Researcher: The target is a DUF433 domain-containing protein from an Ignavibacteria bacterium.

Target sequence: MSKVINIDPEIMSGAPVFAGSRVTIKTFFDYLEQGHSIEDFLEGFPSVSREQVLNLLDLARQTLTCKEKLSMIYEDIVR

Starting nanobody, numbered sequentially along the chain: EVQLLESGGGLVQPGGSLRLSCAASGRSLDFSDIAWFRQAPGKERELVSEITFDGYESYADSVKGRFTISRDNSKNTLYLQMNSLKPEDTAVYYCNALIFSGDGHREYWGQGTLVTVSS

Predicted starting complex, target first:
Amino acid sequence: MSKVINIDPEIMSGAPVFAGSRVTIKTFFDYLEQGHSIEDFLEGFPSVSREQVLNLLDLARQTLTCKEKLSMIYEDIVR
Amino acid sequence: EVQLLESGGGLVQPGGSLRLSCAASGRSLDFSDIAWFRQAPGKERELVSEITFDGYESYADSVKGRFTISRDNSKNTLYLQMNSLKPEDTAVYYCNALIFSGDGHREYWGQGTLVTVSS
Repeated sequence: MSKVINIDPEIMSGAPVFAGSRVTIKTFFDYLEQGHSIEDFLEGFPSVSREQVLNLLDLARQTLTCKEKLSMIYEDIVR
Repeated sequence: EVQLLESGGGLVQPGGSLRLSCAASGRSLDFSDIAWFRQAPGKERELVSEITFDGYESYADSVKGRFTISRDNSKNTLYLQMNSLKPEDTAVYYCNALIFSGDGHREYWGQGTLVTVSS
């Protein structure tokens, strides 16, 4: 976890970035939402590794597929 | 094609000064977030200084008060003024830019310029 996302007010005004980079987490999701592949993203952002992307996706999967964690951020959850 | 070319590196004595330049071609640095990184032998690459397109500057603690980042948009060039240099500043210095393209931002790196601080 500590090597995936970094939040530092001195980096990109505190936006969440991939650790060790200035590439925001938002940029990654924007790429996917536009229909680009993970490979396209990695080609465009050399400071981000494939391992970091996969770890980010694993973090998202753990959160979105866990009822307790998801209910902390998504109010429309049916019980 | 976007290219970043660093220059100004060299050998300098402790306490000395150098100014690094990063000239961009292929696209304007206007509305770009640009930065200097460095990598010393055997160490991970670290962010040294950043300047956002709206002019916000930041510095690593190890260089605050000694290094100054600036940009000259008329010359499409980024600068790093390095004063009071120390042996621990020895590294290859890289220019980094996040530049808008038609498909969103892309990240570009220069090839690096070596700075050696030794007596």

Modeller: All structures and outcomes here are computed by structure prediction, with nothing measured in a lab.

Researcher: What do N96Q and D103E do in the binder's CDR3?

Modeller: The starting design has no reliable pose, so neither old residue has contacts to assign. The pair is predicted to be harmful. The mutant is just as hard to place, leaving the cause unclear.

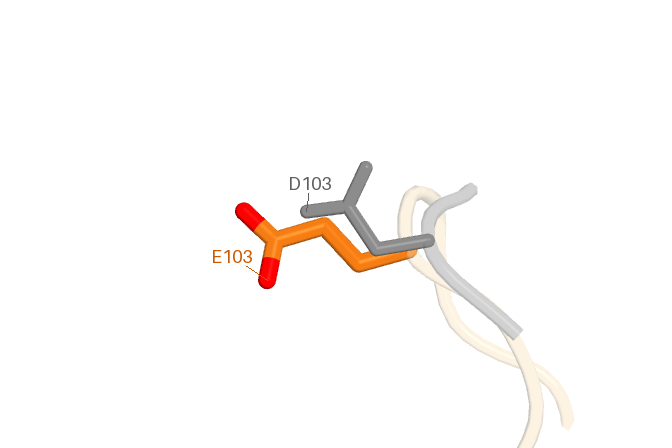
D103E, with the old binder laid onto the new pose and no target residue near enough to draw; close-ups show old side chains gray, new ones orange and target residues blue. Only one of the repeated predictions is pictured each time, with dashes for its possible hydrogen bonds; the text counts only contacts that most of the models share.

Researcher: What about D33V in CDR1 with D103Y?

Modeller: Neither aspartate has a known partner. Predicted affinity is lower, and trading these charges for greasier side chains yields no dependable pose.

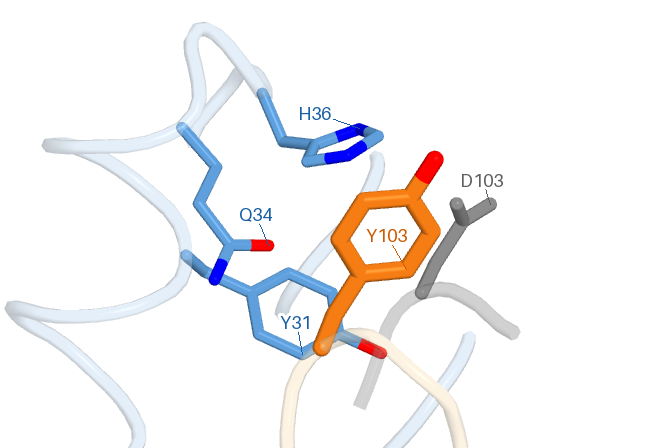
D103Y with target Tyr31, Gln34 and His36.

Researcher: And A35E in CDR1 with H105Y in CDR3?

Modeller: Again, the old contacts are uncertain. This mutant is expected to be a weaker binder, with no settled interface to explain why. The starting design remains the running best.

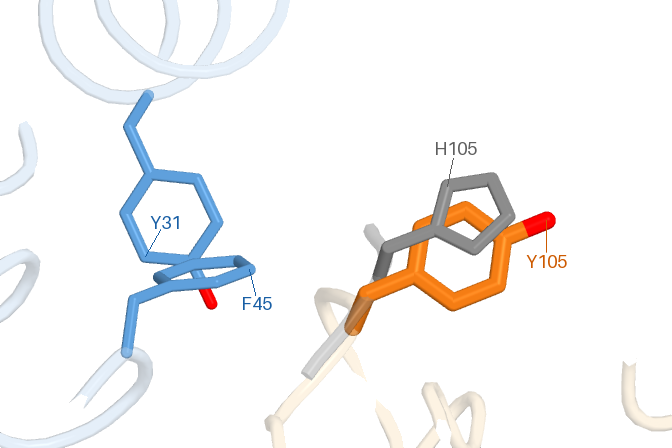
H105Y with target Tyr31 and Phe45.

Researcher: How does Y56K in CDR2 fare?

Modeller: Binder Tyr56 has no contacts I can trust. The swap is expected to enhance affinity and joins the running best. A credible pose emerges, with Lys56 hydrogen bonding to target Ser13. A flexible, polar side chain may suit this loop better than a bulky ring.

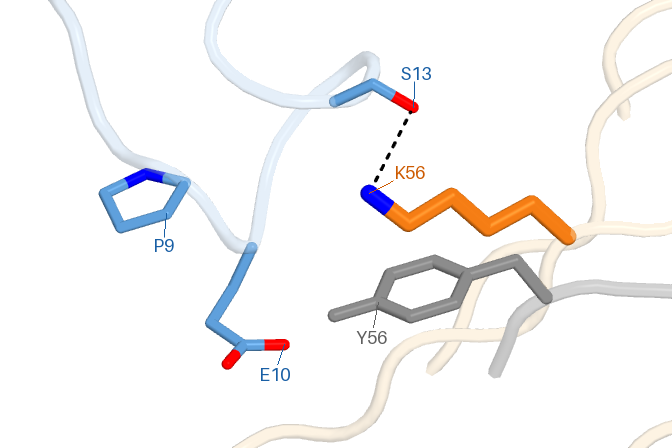
Y56K with target Pro9, Glu10 and Ser13.

Researcher: On that background, what does N96Q do alone?

Modeller: Binder Asn96 hydrogen bonds to target Arg22 through both backbone and side chain. Predicted affinity is much lower, and the pose becomes unreliable. Glutamine keeps the amide but adds a carbon, which probably puts it out of register with the arginine.

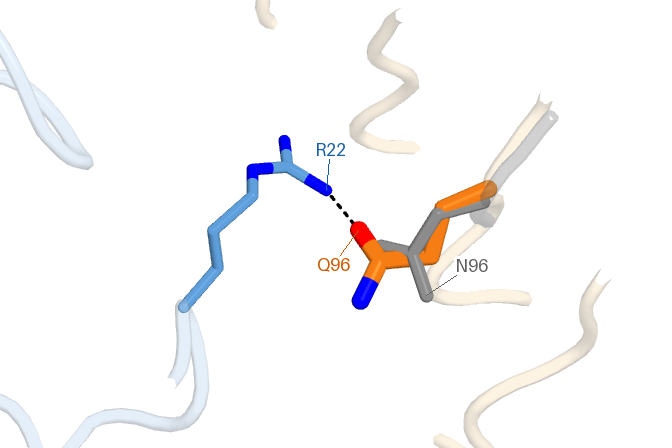
N96Q with target Arg22.

Researcher: What happens with E50R in CDR2 and G104W in CDR3?

Modeller: Binder Glu50 packs against target Ile11, Met12 and Arg22, hydrogen bonds to the Met12 backbone and forms a salt bridge with Arg22. Binder Gly104 only grazes target Tyr31 and Gln34. The pair is predicted to be very harmful, and no clear pose survives. Facing Arg22 with another positive charge is a plausible cause, though the tryptophan could contribute.

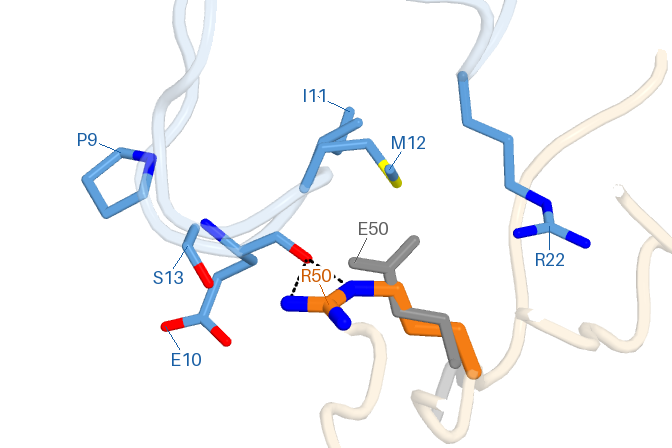
E50R with target Ile11, Met12, Arg22 and their neighbours.

Researcher: How about A35D with CDR3's E107D?

Modeller: Binder Ala35 rests against target Arg22. Binder Glu107 pairs backbone to backbone with target Gly44, lies against Phe45 and Pro46, and hydrogen bonds to both backbone and side chain of Ser47. I expect a far weaker binder, with no trustworthy pose. Asp107 may fall short of Ser47, or Asp35 may crowd a tight spot.

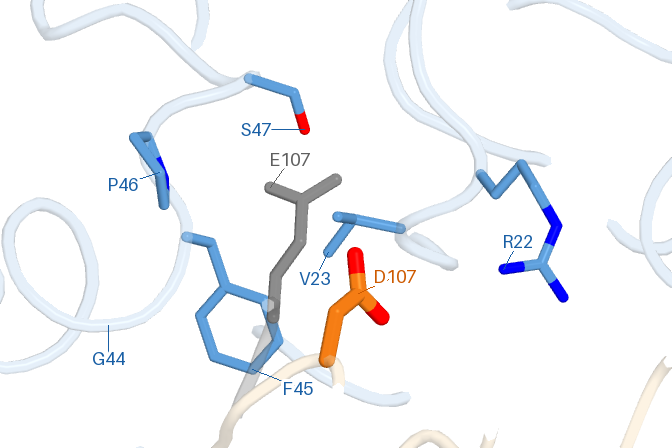
E107D with target Arg22, Val23 and the stretch from Gly44 to Ser47.

Researcher: And N96Y together with E107H?

Modeller: These replace the binder's asparagine bonded to target Arg22 and its glutamate lying along target Gly44 to Ser47. They are expected to reduce affinity sharply, and the model can no longer place the binder. Rings probably cannot reproduce those hydrogen bonds, although the two effects can't be separated.

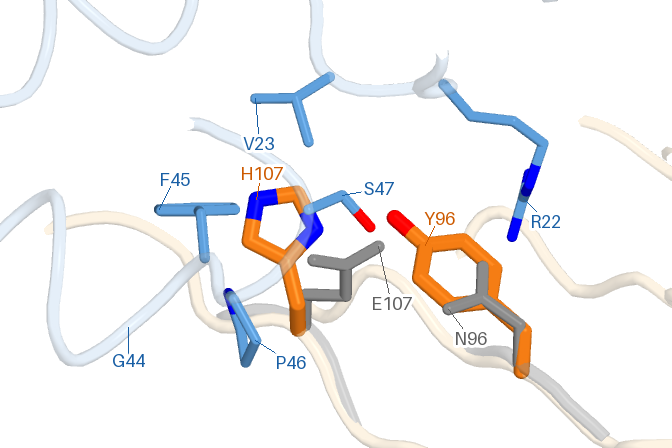
E107H and N96Y laid onto the earlier design's pose, with target Arg22, Val23 and Gly44 to Ser47.

Researcher: What do Y59M in CDR2 and H105L do?

Modeller: Binder Tyr59 just brushes target Glu10, while binder His105 packs against target Phe45 and bonds through its backbone to Tyr31. This mutant is expected to be a much stronger binder, so both swaps enter the running best. The new residues keep the same contacts. Elsewhere, binder Thr52 gains packing on target Met12, and binder Asp103 loses it on target His36. Leucine may be a better hydrophobic partner for Phe45, but this pair alone can't assign credit.

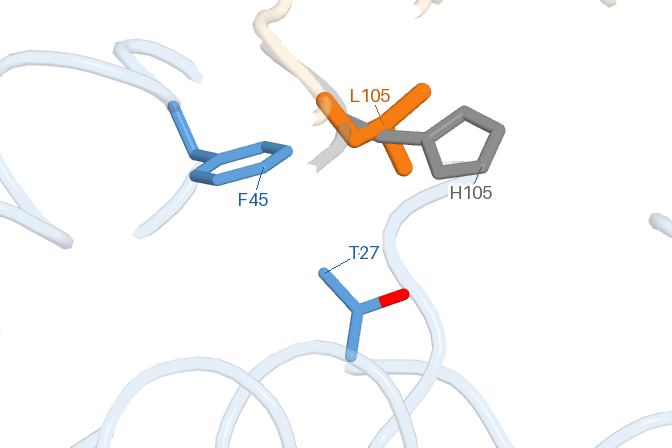
H105L with target Thr27 and Phe45.

Researcher: What if position 56 changes again, with K56L?

Modeller: By now binder Lys56 only skims target Ser13. Predicted affinity is lower, so lysine stays. Leu56 makes no lasting contact, binder Asp33 and Thr52 lose their packing on target Met12, and binder Arg106 loses its packing on target Gly44. Since lysine outdoes both tyrosine and leucine, this spot may prefer a charged, water-friendly side chain.

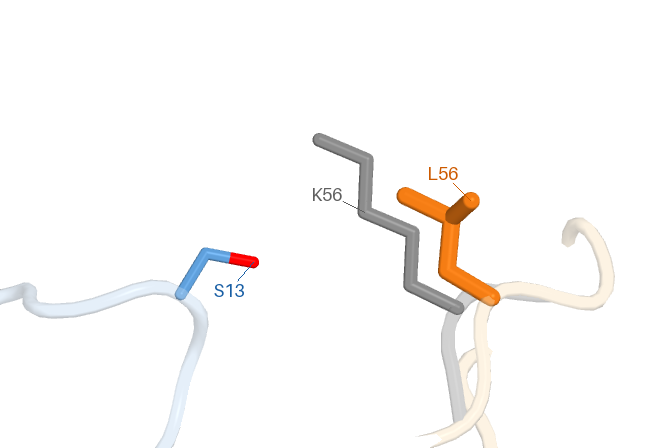
K56L with target Ser13.

Researcher: How does T52L in CDR2 turn out?

Modeller: Binder Thr52 sits against target Met12. The swap is predicted to be helpful and is carried forward. Leu52 packs on the same methionine, while binder Glu50 stops doing so. A larger nonpolar side chain likely covers Met12 better.

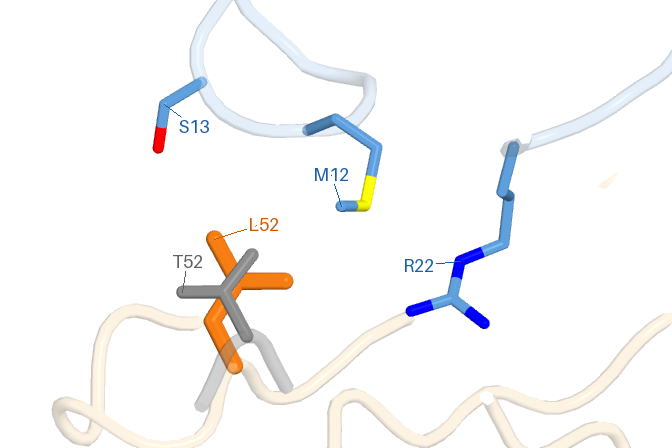
T52L with target Met12, Ser13 and Arg22.

Researcher: And D33F with CDR3's R106K?

Modeller: Binder Asp33 packs on target Met12 and makes a backbone hydrogen bond to Arg22. Binder Arg106 lightly touches target Tyr31, Glu43, Gly44 and Phe45. Predicted affinity is far lower. Phe33 keeps both contacts, and Lys106 no longer reaches Glu43. Binder Leu47 and Glu50 gain packing on target Arg22, and binder Lys64 gains a salt bridge to target Glu10, but binder Leu98 comes off Met12. The ring may displace Leu98, though the contacts don't readily explain so large a drop.

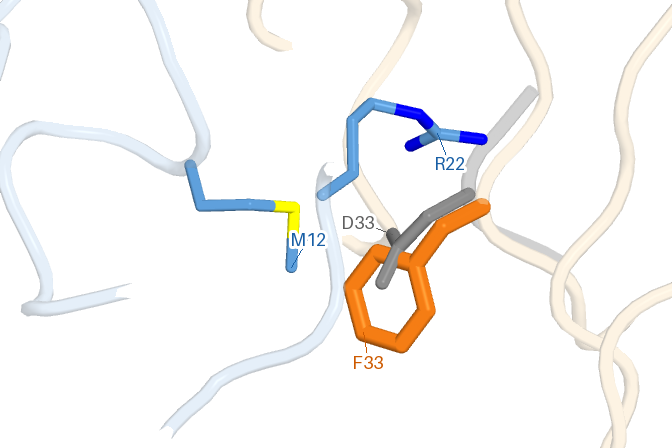
D33F with target Met12 and Arg22.

Researcher: What about R106N with E107G?

Modeller: Binder Arg106 has only those glancing contacts, whereas Glu107 is closely engaged with target Gly44 to Ser47. The pair is expected to reduce affinity greatly, leaving no convincing pose. Glycine has no side chain to reach Ser47 and may loosen the backbone. Every mutant changing Glu107 fares badly, but each carries another swap too.

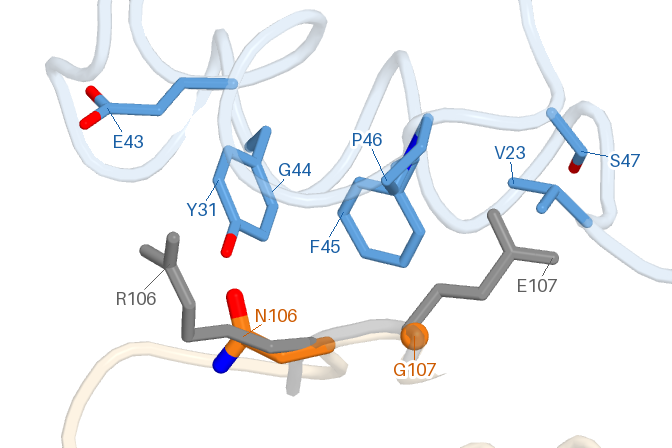
E107G and R106N laid onto the earlier design's pose, with target Val23, Tyr31 and Glu43 to Ser47.

Researcher: What does L52G do?

Modeller: Binder Leu52 packs against target Met12. With glycine there, I expect a weaker binder, so leucine stays. Gly52 has no persistent contact, which supports the idea that this position earns its place by covering the methionine.

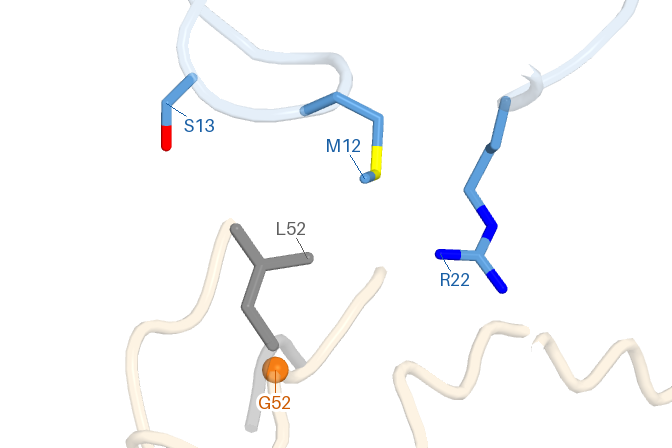
L52G with target Met12, Ser13 and Arg22.

Researcher: How about F31G in CDR1 with G104L?

Modeller: Neither binder Phe31 nor Gly104 touches the target consistently in the running best. Together the swaps are expected to enhance affinity, and both are kept. Leu104 packs on target Tyr31 and His36, Gly31 stays out of contact, and binder Asp33 loses its backbone bond to target Arg22. Leucine against two rings is a plausible gain, but an indirect effect of Gly31 can't be excluded.

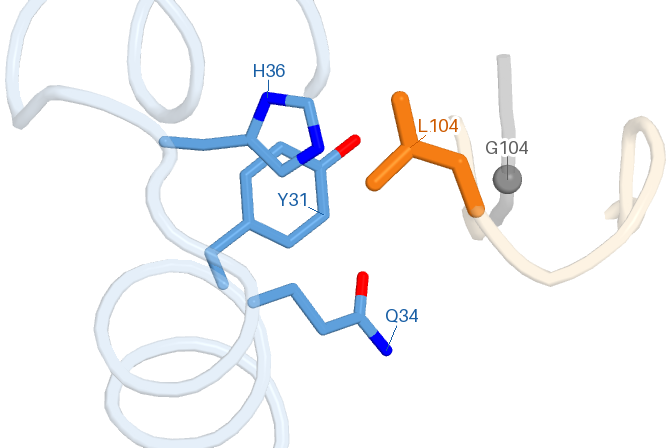
G104L with target Tyr31, Gln34 and His36.

Researcher: And M59Y, restoring the original residue?

Modeller: Binder Met59 makes only fleeting contact with target Glu10. The swap is predicted to be harmless, with affinity about unchanged, and the running best keeps methionine. Tyr59 is equally peripheral, and binder Asp33 regains its backbone bond to target Arg22. This suggests H105L supplied the earlier gain, though the background has since changed.

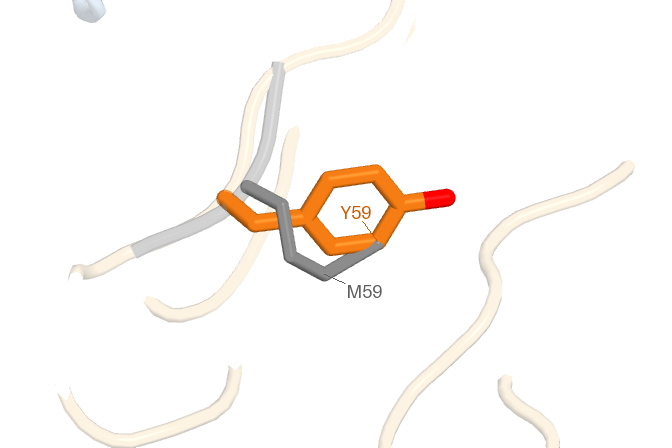
M59Y, with no target residue near enough to draw.

Researcher: Which design is best overall?

Modeller: The one carrying F31G, T52L, Y56K, Y59M, G104L and H105L. It has a confidently modelled interface and is expected to be a far stronger binder than the start.

Its sequence: EVQLLESGGGLVQPGGSLRLSCAASGRSLDGSDIAWFRQAPGKERELVSEILFDGKESMADSVKGRFTISRDNSKNTLYLQMNSLKPEDTAVYYCNALIFSGDLLREYWGQGTLVTVSS

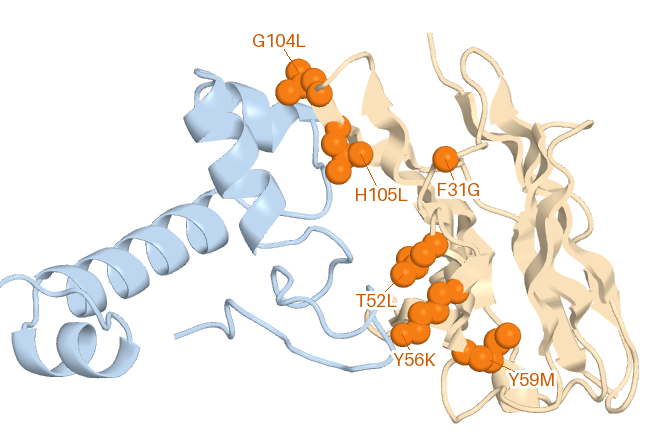
The final complex, with the target pale blue, the binder pale orange and side chains that differ from the start as orange spheres.

Researcher: What does this target want from a binder?

Modeller: The predictions favor precise polar contacts flanked by aliphatic packing. Target Arg22 takes a salt bridge from binder Glu50 and a hydrogen bond from Asn96, with the binder's Ala35, Phe37 and Leu98 packed around it. The target's Gly44 to Ser47 stretch suits binder Glu107, with framework Trp109 against Pro46.

Leucines suit the hydrophobic patches: binder Leu52 and Leu98 on target Met12, Leu105 on Phe45 and, less certainly, Leu104 on Tyr31 and His36. Binder Ser58 and Lys64 engage target Glu10. On the binder, position 56 does best with lysine, while 59 accepts methionine or tyrosine.

The predictions argue against lengthening binder Asn96, stripping the side chain from 52 or putting leucine at 56. On evidence from paired swaps only, they also discourage reversing the charge at 50, replacing Glu107 or Arg106, and putting acids at 35 or hydrophobic residues at 33.